# Side-chain requirements for a minibinder against an M23 family metallopeptidase

This site on the M23 family metallopeptidase of *Aminipila butyrica* mixes aliphatic and aromatic side chains with charged ones, so a binder must bury nonpolar surface without stranding polar groups. The starting design is a three-helix minibinder of 63 residues. All structures and binding effects are computed, and none has been tested experimentally.

Target sequence: MQLQHLPYTPLRITSGFGPRKTNIAGASTYHLGVDLGTDKSKPYTATDGGPVTAVLPGTVISNYYNVIRGWVLLIDHGTIDGQNIKTLYQHLRQSGRPVGTKVLAGEVIANMGNTGVGAQLHLHFELRVNNTCVDPEPYLKNIKEVKNMGNITLDQAKKIVKEKVGVDDNTIQYLLFYKYGETLIKKIAVAVQ

Starting binder: MSLTDDEEYNAPLRFIRRVRRRRGRATIRLLREFLEAAARRARRRGRYATGEDFEDVWDAFFD

Here is the predicted structure of the unmutated complex.
Amino acid sequence: MQLQHLPYTPLRITSGFGPRKTNIAGASTYHLGVDLGTDKSKPYTATDGGPVTAVLPGTVISNYYNVIRGWVLLIDHGTIDGQNIKTLYQHLRQSGRPVGTKVLAGEVIANMGNTGVGAQLHLHFELRVNNTCVDPEPYLKNIKEVKNMGNITLDQAKKIVKEKVGVDDNTIQYLLFYKYGETLIKKIAVAVQ
Amino acid sequence: MSLTDDEEYNAPLRFIRRVRRRRGRATIRLLREFLEAAARRARRRGRYATGEDFEDVWDAFFD
């Protein structure tokens, strides 16, 4: 199983998976994911760390607020190599995409935040294989330069939509001026290919 | 008043969800007509398509 995109770019792991030393009240002694720090090259605020992206295509199956976890998003990526894959995104700045949303890999799903009691600005990210949390770090470090949302270029998506749906270049151009135009064209391409 | 960000994001996507549920030539033709109508609205206004254009086309198609 290979992830197609980072959940936050650039990758900066600030706390690893597994057993950890703690005498800090409220802190877990077993980390169920990794913590990712902000892009230090950006002027992000104490409460907004910028875009968080889906690591694989999938469907949002949970979106909720919890006092400890803050805003939480859970995405089901289906079965890959015989195993069910889910990812969890925690401490988000706001409610992520609604339950039922089908997302592309690399699609922005929320912003990094500091929500939840005592949370500092970071992303808590979990990788779940058959509903068991596993160490995400090897998977995150094995990503080869995936740069295009949906693992497809806009030009490739345009070609698919023209061929399969029959719209012309002019129609696509006006649709691309829409705020979510690239995401729309790519989602259509995926749906019809 | 304009649509919220979530409303803008979702405006065309309910049609995409319909396409996924009902695959076939008729559904693809309807998708083409939907996209062309939204693009024509944007062109007539001298501006890009918005979530309101998609919702207006939806209402016209399925009222």

Target residues take three-letter names (Tyr178), whereas binder residues are spelled out (leucine 35). Each variant is built on the running best, which changes only where stated.

## 1. Positions 35, 49 and 50

The mutations are leucine 35 to valine, alanine 49 to tryptophan and threonine 50 to tyrosine. The leucine rests against Val167, Leu175 and Ile188, while the others graze Tyr178. This variant is predicted to underperform the starting design by far. Valine retains only Val167, tryptophan meets Tyr178, and the binder shifts, suggesting lost packing, crowding or both.

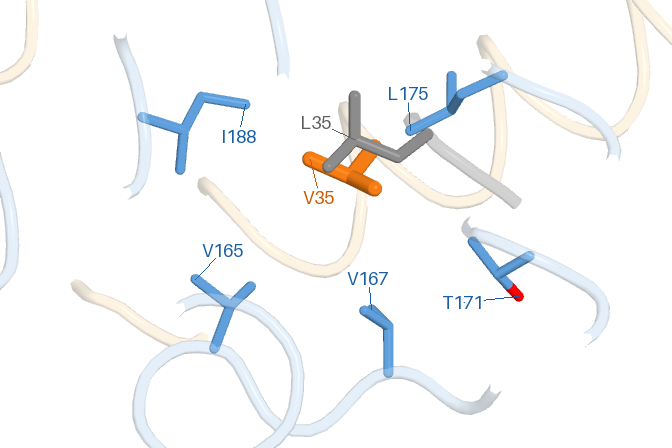
Leucine 35 to valine beside Val167, Leu175 and Ile188, with the old side chain gray, the new orange and target residues blue. In every panel, a dashed line is a polar contact in that particular model; the discussion ignores those that don't recur across predictions.

## 2. Positions 3 and 8

Leucine 3 to tyrosine changes an unengaged residue; glutamate 8 to glutamine changes one that contacts Tyr180 and forms a backbone hydrogen bond with Tyr178. In the model, the pair appears to disfavor binding. Tyrosine reaches Tyr180, Thr183 and Lys187, but glutamine disengages and aspartate 5 loses Lys179 and Tyr180, which may outweigh the gain.

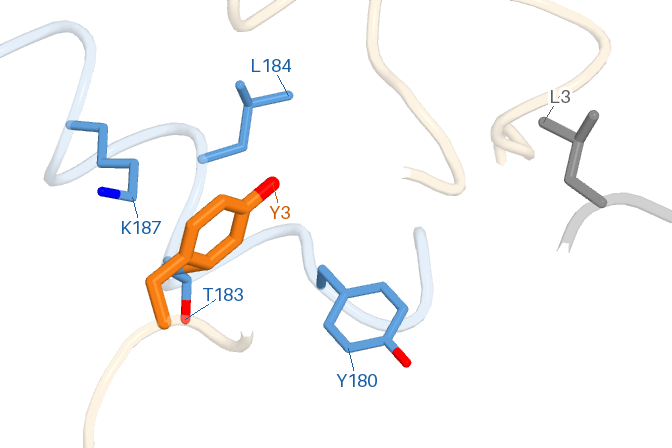
Leucine 3 to tyrosine near Tyr180, Thr183 and Lys187.

## 3. Positions 6 and 49

Aspartate 6 to arginine and alanine 49 to leucine replace residues that only brush the target, the first at Arg97, the second at Tyr174 and Tyr178. Adding them is expected to tighten binding, and both enter the running best. Arginine finds no stable partner, whereas leucine nestles against Tyr174, Leu175 and Tyr178, plausibly filling nonpolar space, although neither mutation is tested alone.

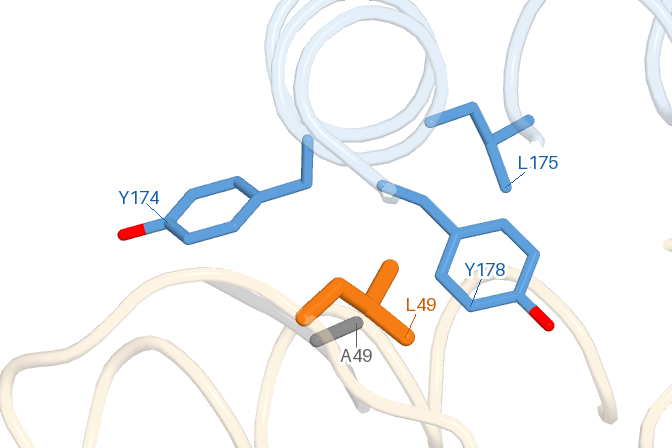
Alanine 49 to leucine beside Tyr174, Leu175 and Tyr178.

## 4. Positions 12 and 19

Proline 12 to glutamate alters a contact with Tyr178 and Leu184, and valine 19 to isoleucine one with Ala191. This binder falls far below the running best in predicted binding. It cannot be placed reliably on the target; burying a charge in the proline's nonpolar setting is one possible cause.

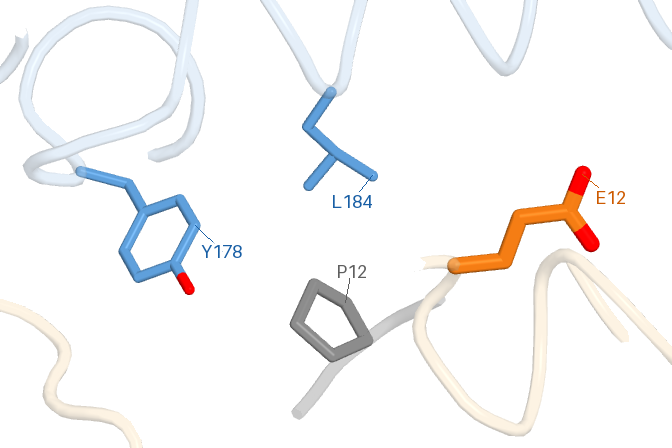
Proline 12 to glutamate near Tyr178 and Leu184, overlaid on the earlier pose.

## 5. Positions 51 and 54

Glycine 51 to tyrosine enlarges a residue skimming Tyr178, while phenylalanine 54 to isoleucine removes a ring lying against Leu175, Tyr178 and Leu184. Together they appear to strongly disfavor modeled binding. The binder shifts, isoleucine keeps only Tyr178, and tyrosine gains nothing, suggesting that the phenylalanine's reach matters.

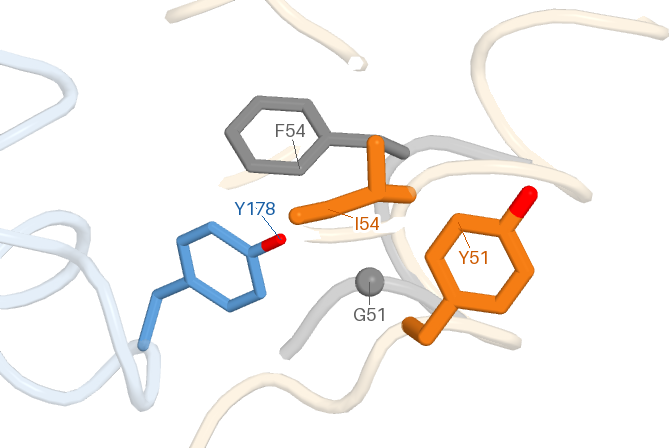
Phenylalanine 54 to isoleucine and glycine 51 to tyrosine beside Tyr178.

## 6. Positions 31, 35 and 54

This variant combines leucine 31 to lysine, leucine 35 to phenylalanine and phenylalanine 54 to tyrosine. Leucine 31 touches Val165, and the other two converge on Leu175. Binding is expected to become much weaker. No dependable pose emerges, and added charge, bulk or a hydroxyl could each disturb this nonpolar patch.

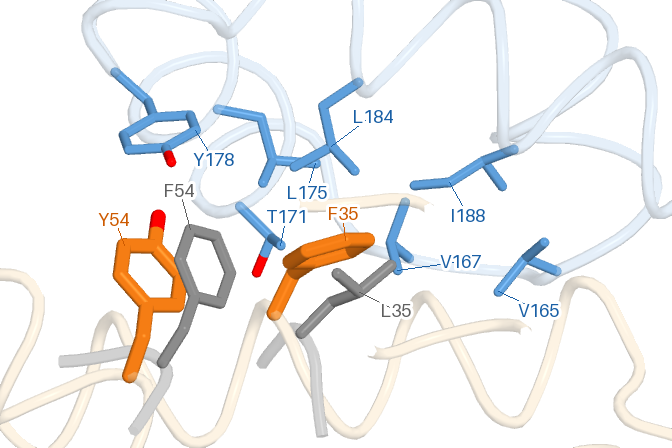
Leucine 35 to phenylalanine and phenylalanine 54 to tyrosine near Leu175, Leu184 and Ile188, overlaid on the earlier pose.

## 7. Positions 13, 32 and 49

Leucine 13 to alanine, arginine 32 to leucine and leucine 49 to phenylalanine alter contacts with Lys187, the Val165–Val167 stretch and the Tyr174–Tyr178 patch, respectively. The variant is predicted to underperform the running best severely. Its placement is too uncertain for contacts to explain why.

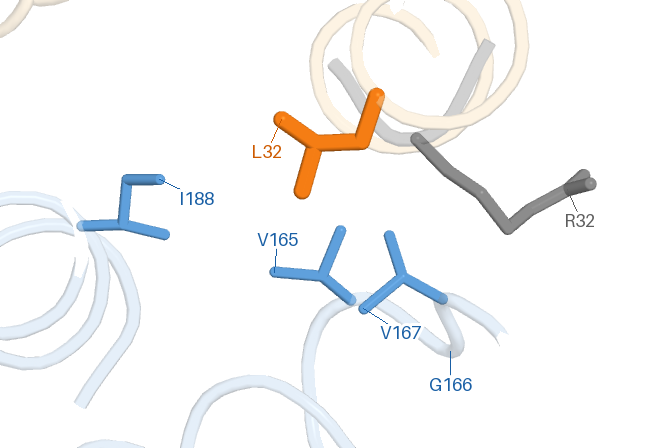
Arginine 32 to leucine near Val165, Gly166 and Val167, overlaid on the earlier pose.

## 8. Positions 35 and 51

Leucine 35 to valine recurs at Val167, Leu175 and Ile188, now with glycine 51 to isoleucine at the edge of Tyr178. The pair appears highly unfavorable in the model. No reliable arrangement is found; valine may be too short, or position 51 may lack room for a side chain.

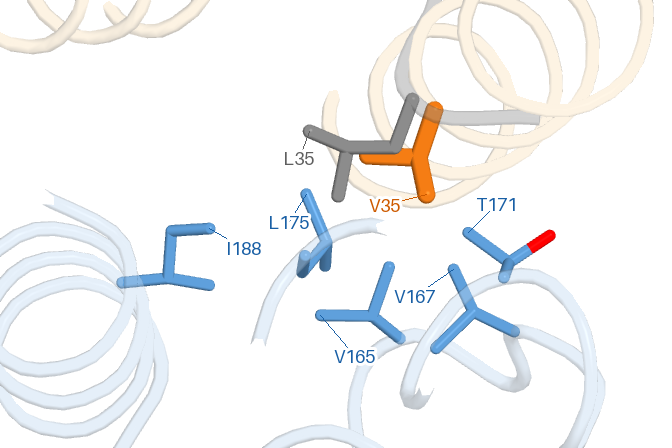
Leucine 35 to valine near Val167, Leu175 and Ile188, overlaid on the earlier pose.

## 9. Positions 5, 16 and 48

The mutations are aspartate 5 to glutamate, isoleucine 16 to valine and tyrosine 48 to proline. The aspartate pairs with Arg93 near Asp48, the isoleucine touches Leu184, Lys187 and Ile188, and the tyrosine meets Pro43 and Phe177. Adding all three is expected to make binding much tighter, and they join the running best.

Glutamate, still near Asp48, forms a salt bridge with Lys179 and hydrogen bonds with Asn111 and Tyr180. Valine keeps Lys187, and proline keeps Phe177. The longer acid's reach and a stiffer loop may both help, but their effects are not separated.

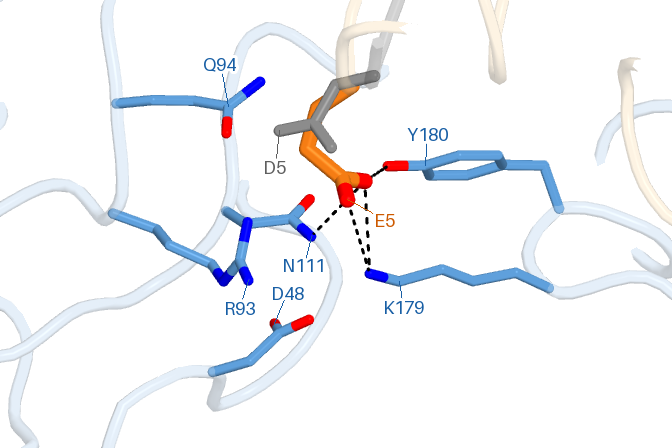
Aspartate 5 to glutamate among Arg93, Asn111, Lys179 and Tyr180.

## 10. Positions 2, 36 and 43

Serine 2 to arginine, glutamate 36 to glutamine and arginine 43 to glutamate redistribute charge. The serine is unengaged, the glutamate touches Thr171 near the like-charged Asp168, and arginine 43 lies on Tyr174. This variant roughly matches the running best in predicted binding. Glutamine hydrogen-bonds to the Asp168 backbone and glutamate 43 to Asn170, gains perhaps offset by lost packing at Val165 and Leu175.

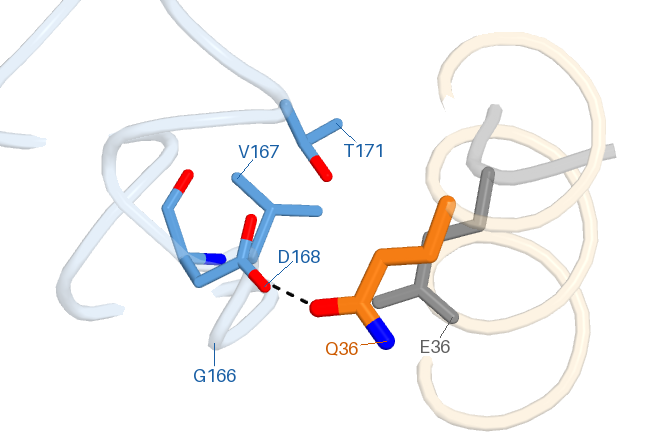
Glutamate 36 to glutamine beside Val167, Asp168 and Thr171.

## 11. Positions 5 and 6

Glutamate 5 to lysine reverses the charge facing Asn111, Lys179 and Tyr180, while arginine 6 to phenylalanine replaces a free side chain. Together they appear to disfavor modeled binding. Lysine pairs with Asp48 and phenylalanine covers a patch around Arg97 and Val108, apparently without compensating for the glutamate's polar network.

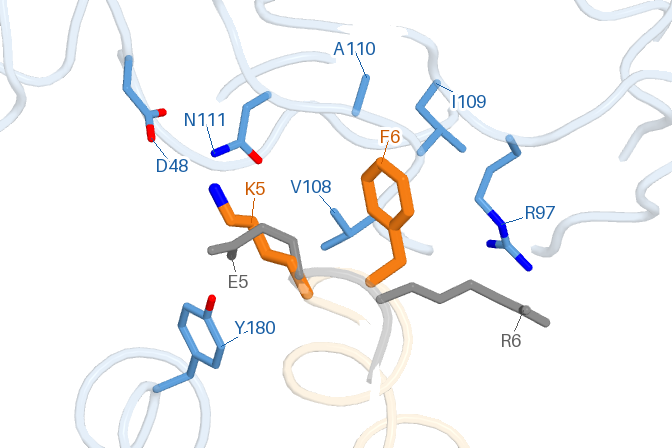
Glutamate 5 to lysine and arginine 6 to phenylalanine near Asp48, Arg97 and Val108.

## 12. Positions 2, 8 and 43

Serine 2 to arginine accompanies glutamate 8 to aspartate and arginine 43 to alanine. The serine is free, the glutamate engages Tyr178 and Tyr180, and arginine 43 touches Tyr174. These mutations are expected to weaken binding greatly. Alanine retains Tyr174, but aspartate, perhaps too short, disengages, and glutamate 5 loses Lys179 and Tyr180.

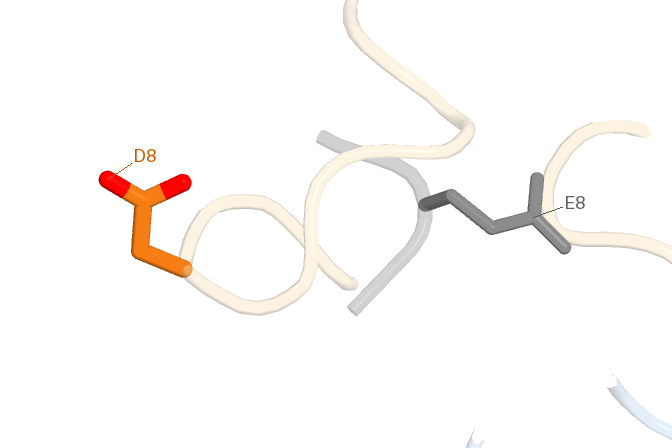
Glutamate 8 to aspartate, with no target residue near enough to draw.

## 13. Positions 13 and 39

Leucine 13 to alanine shortens a side chain on Lys187, and alanine 39 to proline changes one on Thr171 and Tyr174. This binder is predicted to trail the running best by far. Position 13 nearly loses Lys187, and proline keeps only Tyr174. Lacking an amide hydrogen, proline may also distort the binder's second helix.

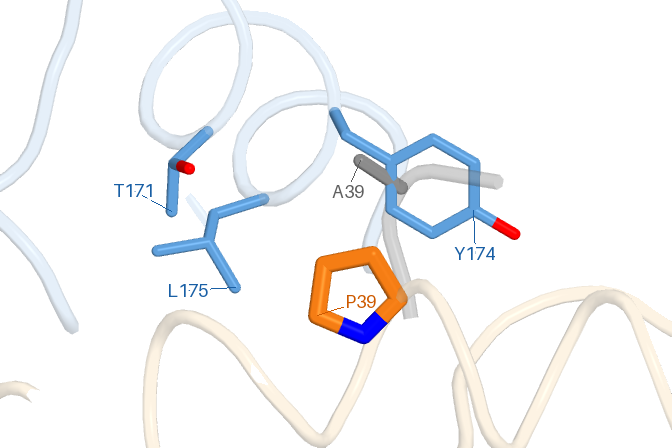
Alanine 39 to proline beside Thr171, Tyr174 and Leu175.

## 14. Positions 9 and 49

Tyrosine 9 to glutamate alters contacts with Val108, Tyr180 and Thr183, and leucine 49 to phenylalanine those with Tyr174 and Tyr178. The pair appears to disfavor computed binding strongly. Glutamate retains only Tyr180, while phenylalanine trades Tyr174 for Phe177; either could loosen the packing.

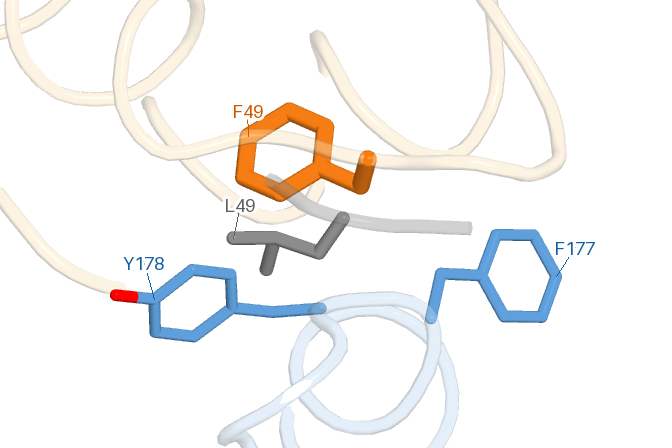
Leucine 49 to phenylalanine beside Phe177 and Tyr178.

## 15. Positions 8 and 36

Glutamate 8 to methionine removes the acid at Tyr178 and Tyr180, and glutamate 36 to leucine the one at Thr171. Adding both is predicted to make binding far weaker. Leucine gains Val167, but methionine only skims the tyrosines, and the lost hydrogen bond to Tyr178 is a plausible cause.

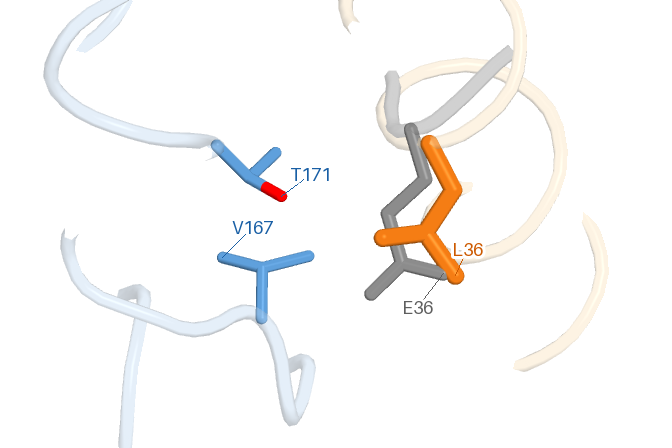
Glutamate 36 to leucine beside Val167 and Thr171.

## 16. Positions 2, 30 and 43

Serine 2 to arginine and leucine 30 to arginine change unengaged residues, while arginine 43 to glutamate changes one on Tyr174. The variant is about level with the running best in modeled binding. Both new arginines stay free, and glutamate again hydrogen-bonds to Asn170, perhaps gaining little over hydration.

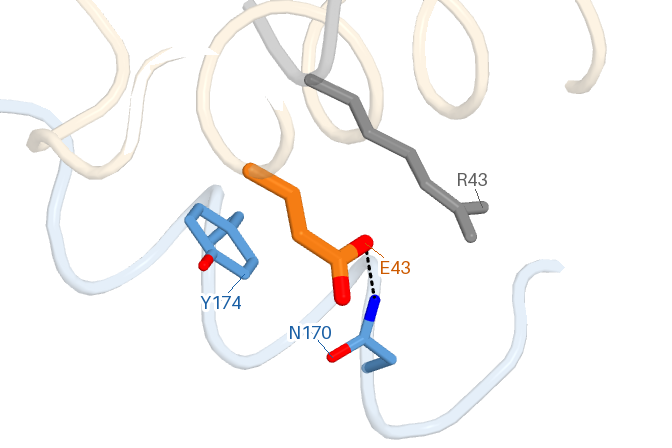
Arginine 43 to glutamate beside Asn170 and Tyr174.

## 17. Positions 20, 43 and 63

Arginine 20 to leucine and arginine 43 to glutamate alter contacts with Ala191 and Tyr174, respectively; aspartate 63 to glycine changes the free terminus. Together they appear highly unfavorable to predicted binding. Both contacts persist, although glutamate 5 loses Tyr180. Since glutamate 43 is tolerated elsewhere, suspicion falls on the other mutations, but their contacts offer no explanation.

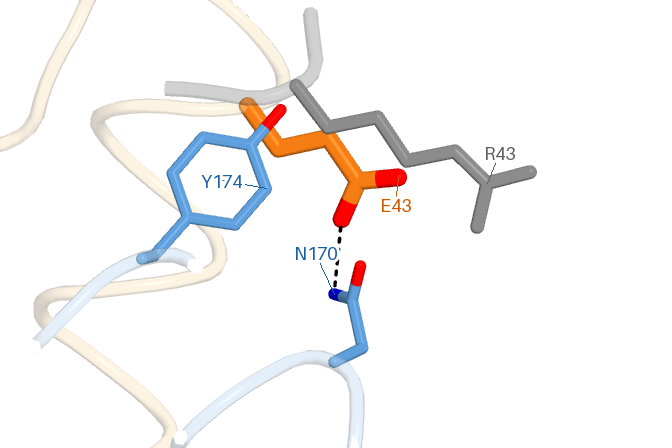
Arginine 43 to glutamate near Asn170 and Tyr174.

## 18. Positions 47 and 54

Arginine 47 to tyrosine replaces a residue grazing Tyr174, and phenylalanine 54 to serine removes the ring on Leu175, Tyr178 and Leu184. Binding is expected to be much weaker. Tyrosine meets Phe177 and serine hydrogen-bonds to the Lys179 backbone, but the binder shifts, probably because serine cannot fill the space against Leu175 and Leu184.

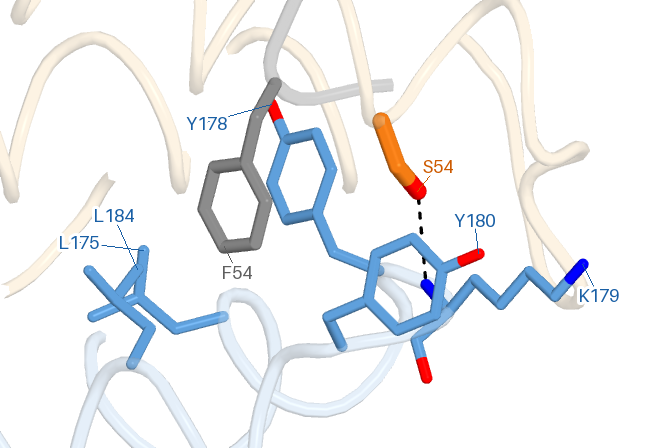
Phenylalanine 54 to serine among Leu175, Tyr178, Lys179 and Leu184.

## The resulting design and the target's preferences

The best design is variant 9, predicted to bind far better than the start. It carries aspartate 5 to glutamate, aspartate 6 to arginine, isoleucine 16 to valine, tyrosine 48 to proline and alanine 49 to leucine.

Final binder: MSLTEREEYNAPLRFVRRVRRRRGRATIRLLREFLEAAARRARRRGRPLTGEDFEDVWDAFFD

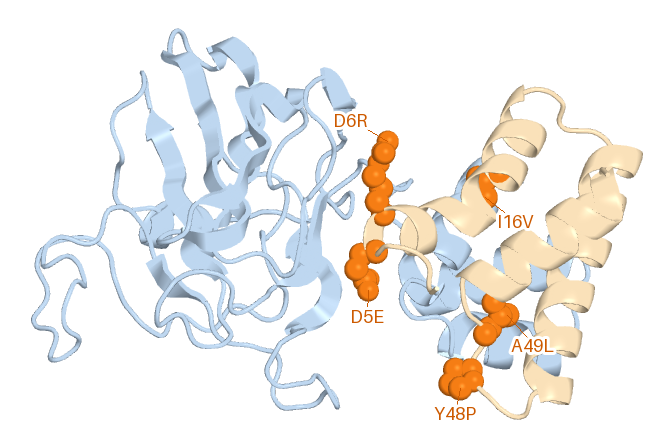
The final complex, with the target pale blue, the binder pale orange and side chains differing from the start as orange spheres.

Because every variant combines mutations, preferences at single positions remain inferences. The predictions favor a closely fitted nonpolar center: leucine 35 against Val167, Leu175 and Ile188, phenylalanine 54 against Leu175, Tyr178 and Leu184, and leucine 49 against Tyr174 and Tyr178. Along the binder's first helix, they favor packing from tyrosine 9, proline 12 and leucine 13, with glutamates at 5 and 8 to engage Tyr178, Lys179 and Tyr180.

Binder positions 2, 30 and 43 appear to tolerate changes in charge. The predictions argue against resizing the central side chains or making them polar, enlarging glycine 51, placing proline at 39, and trading the glutamates at 5 and 8 for extra contacts elsewhere.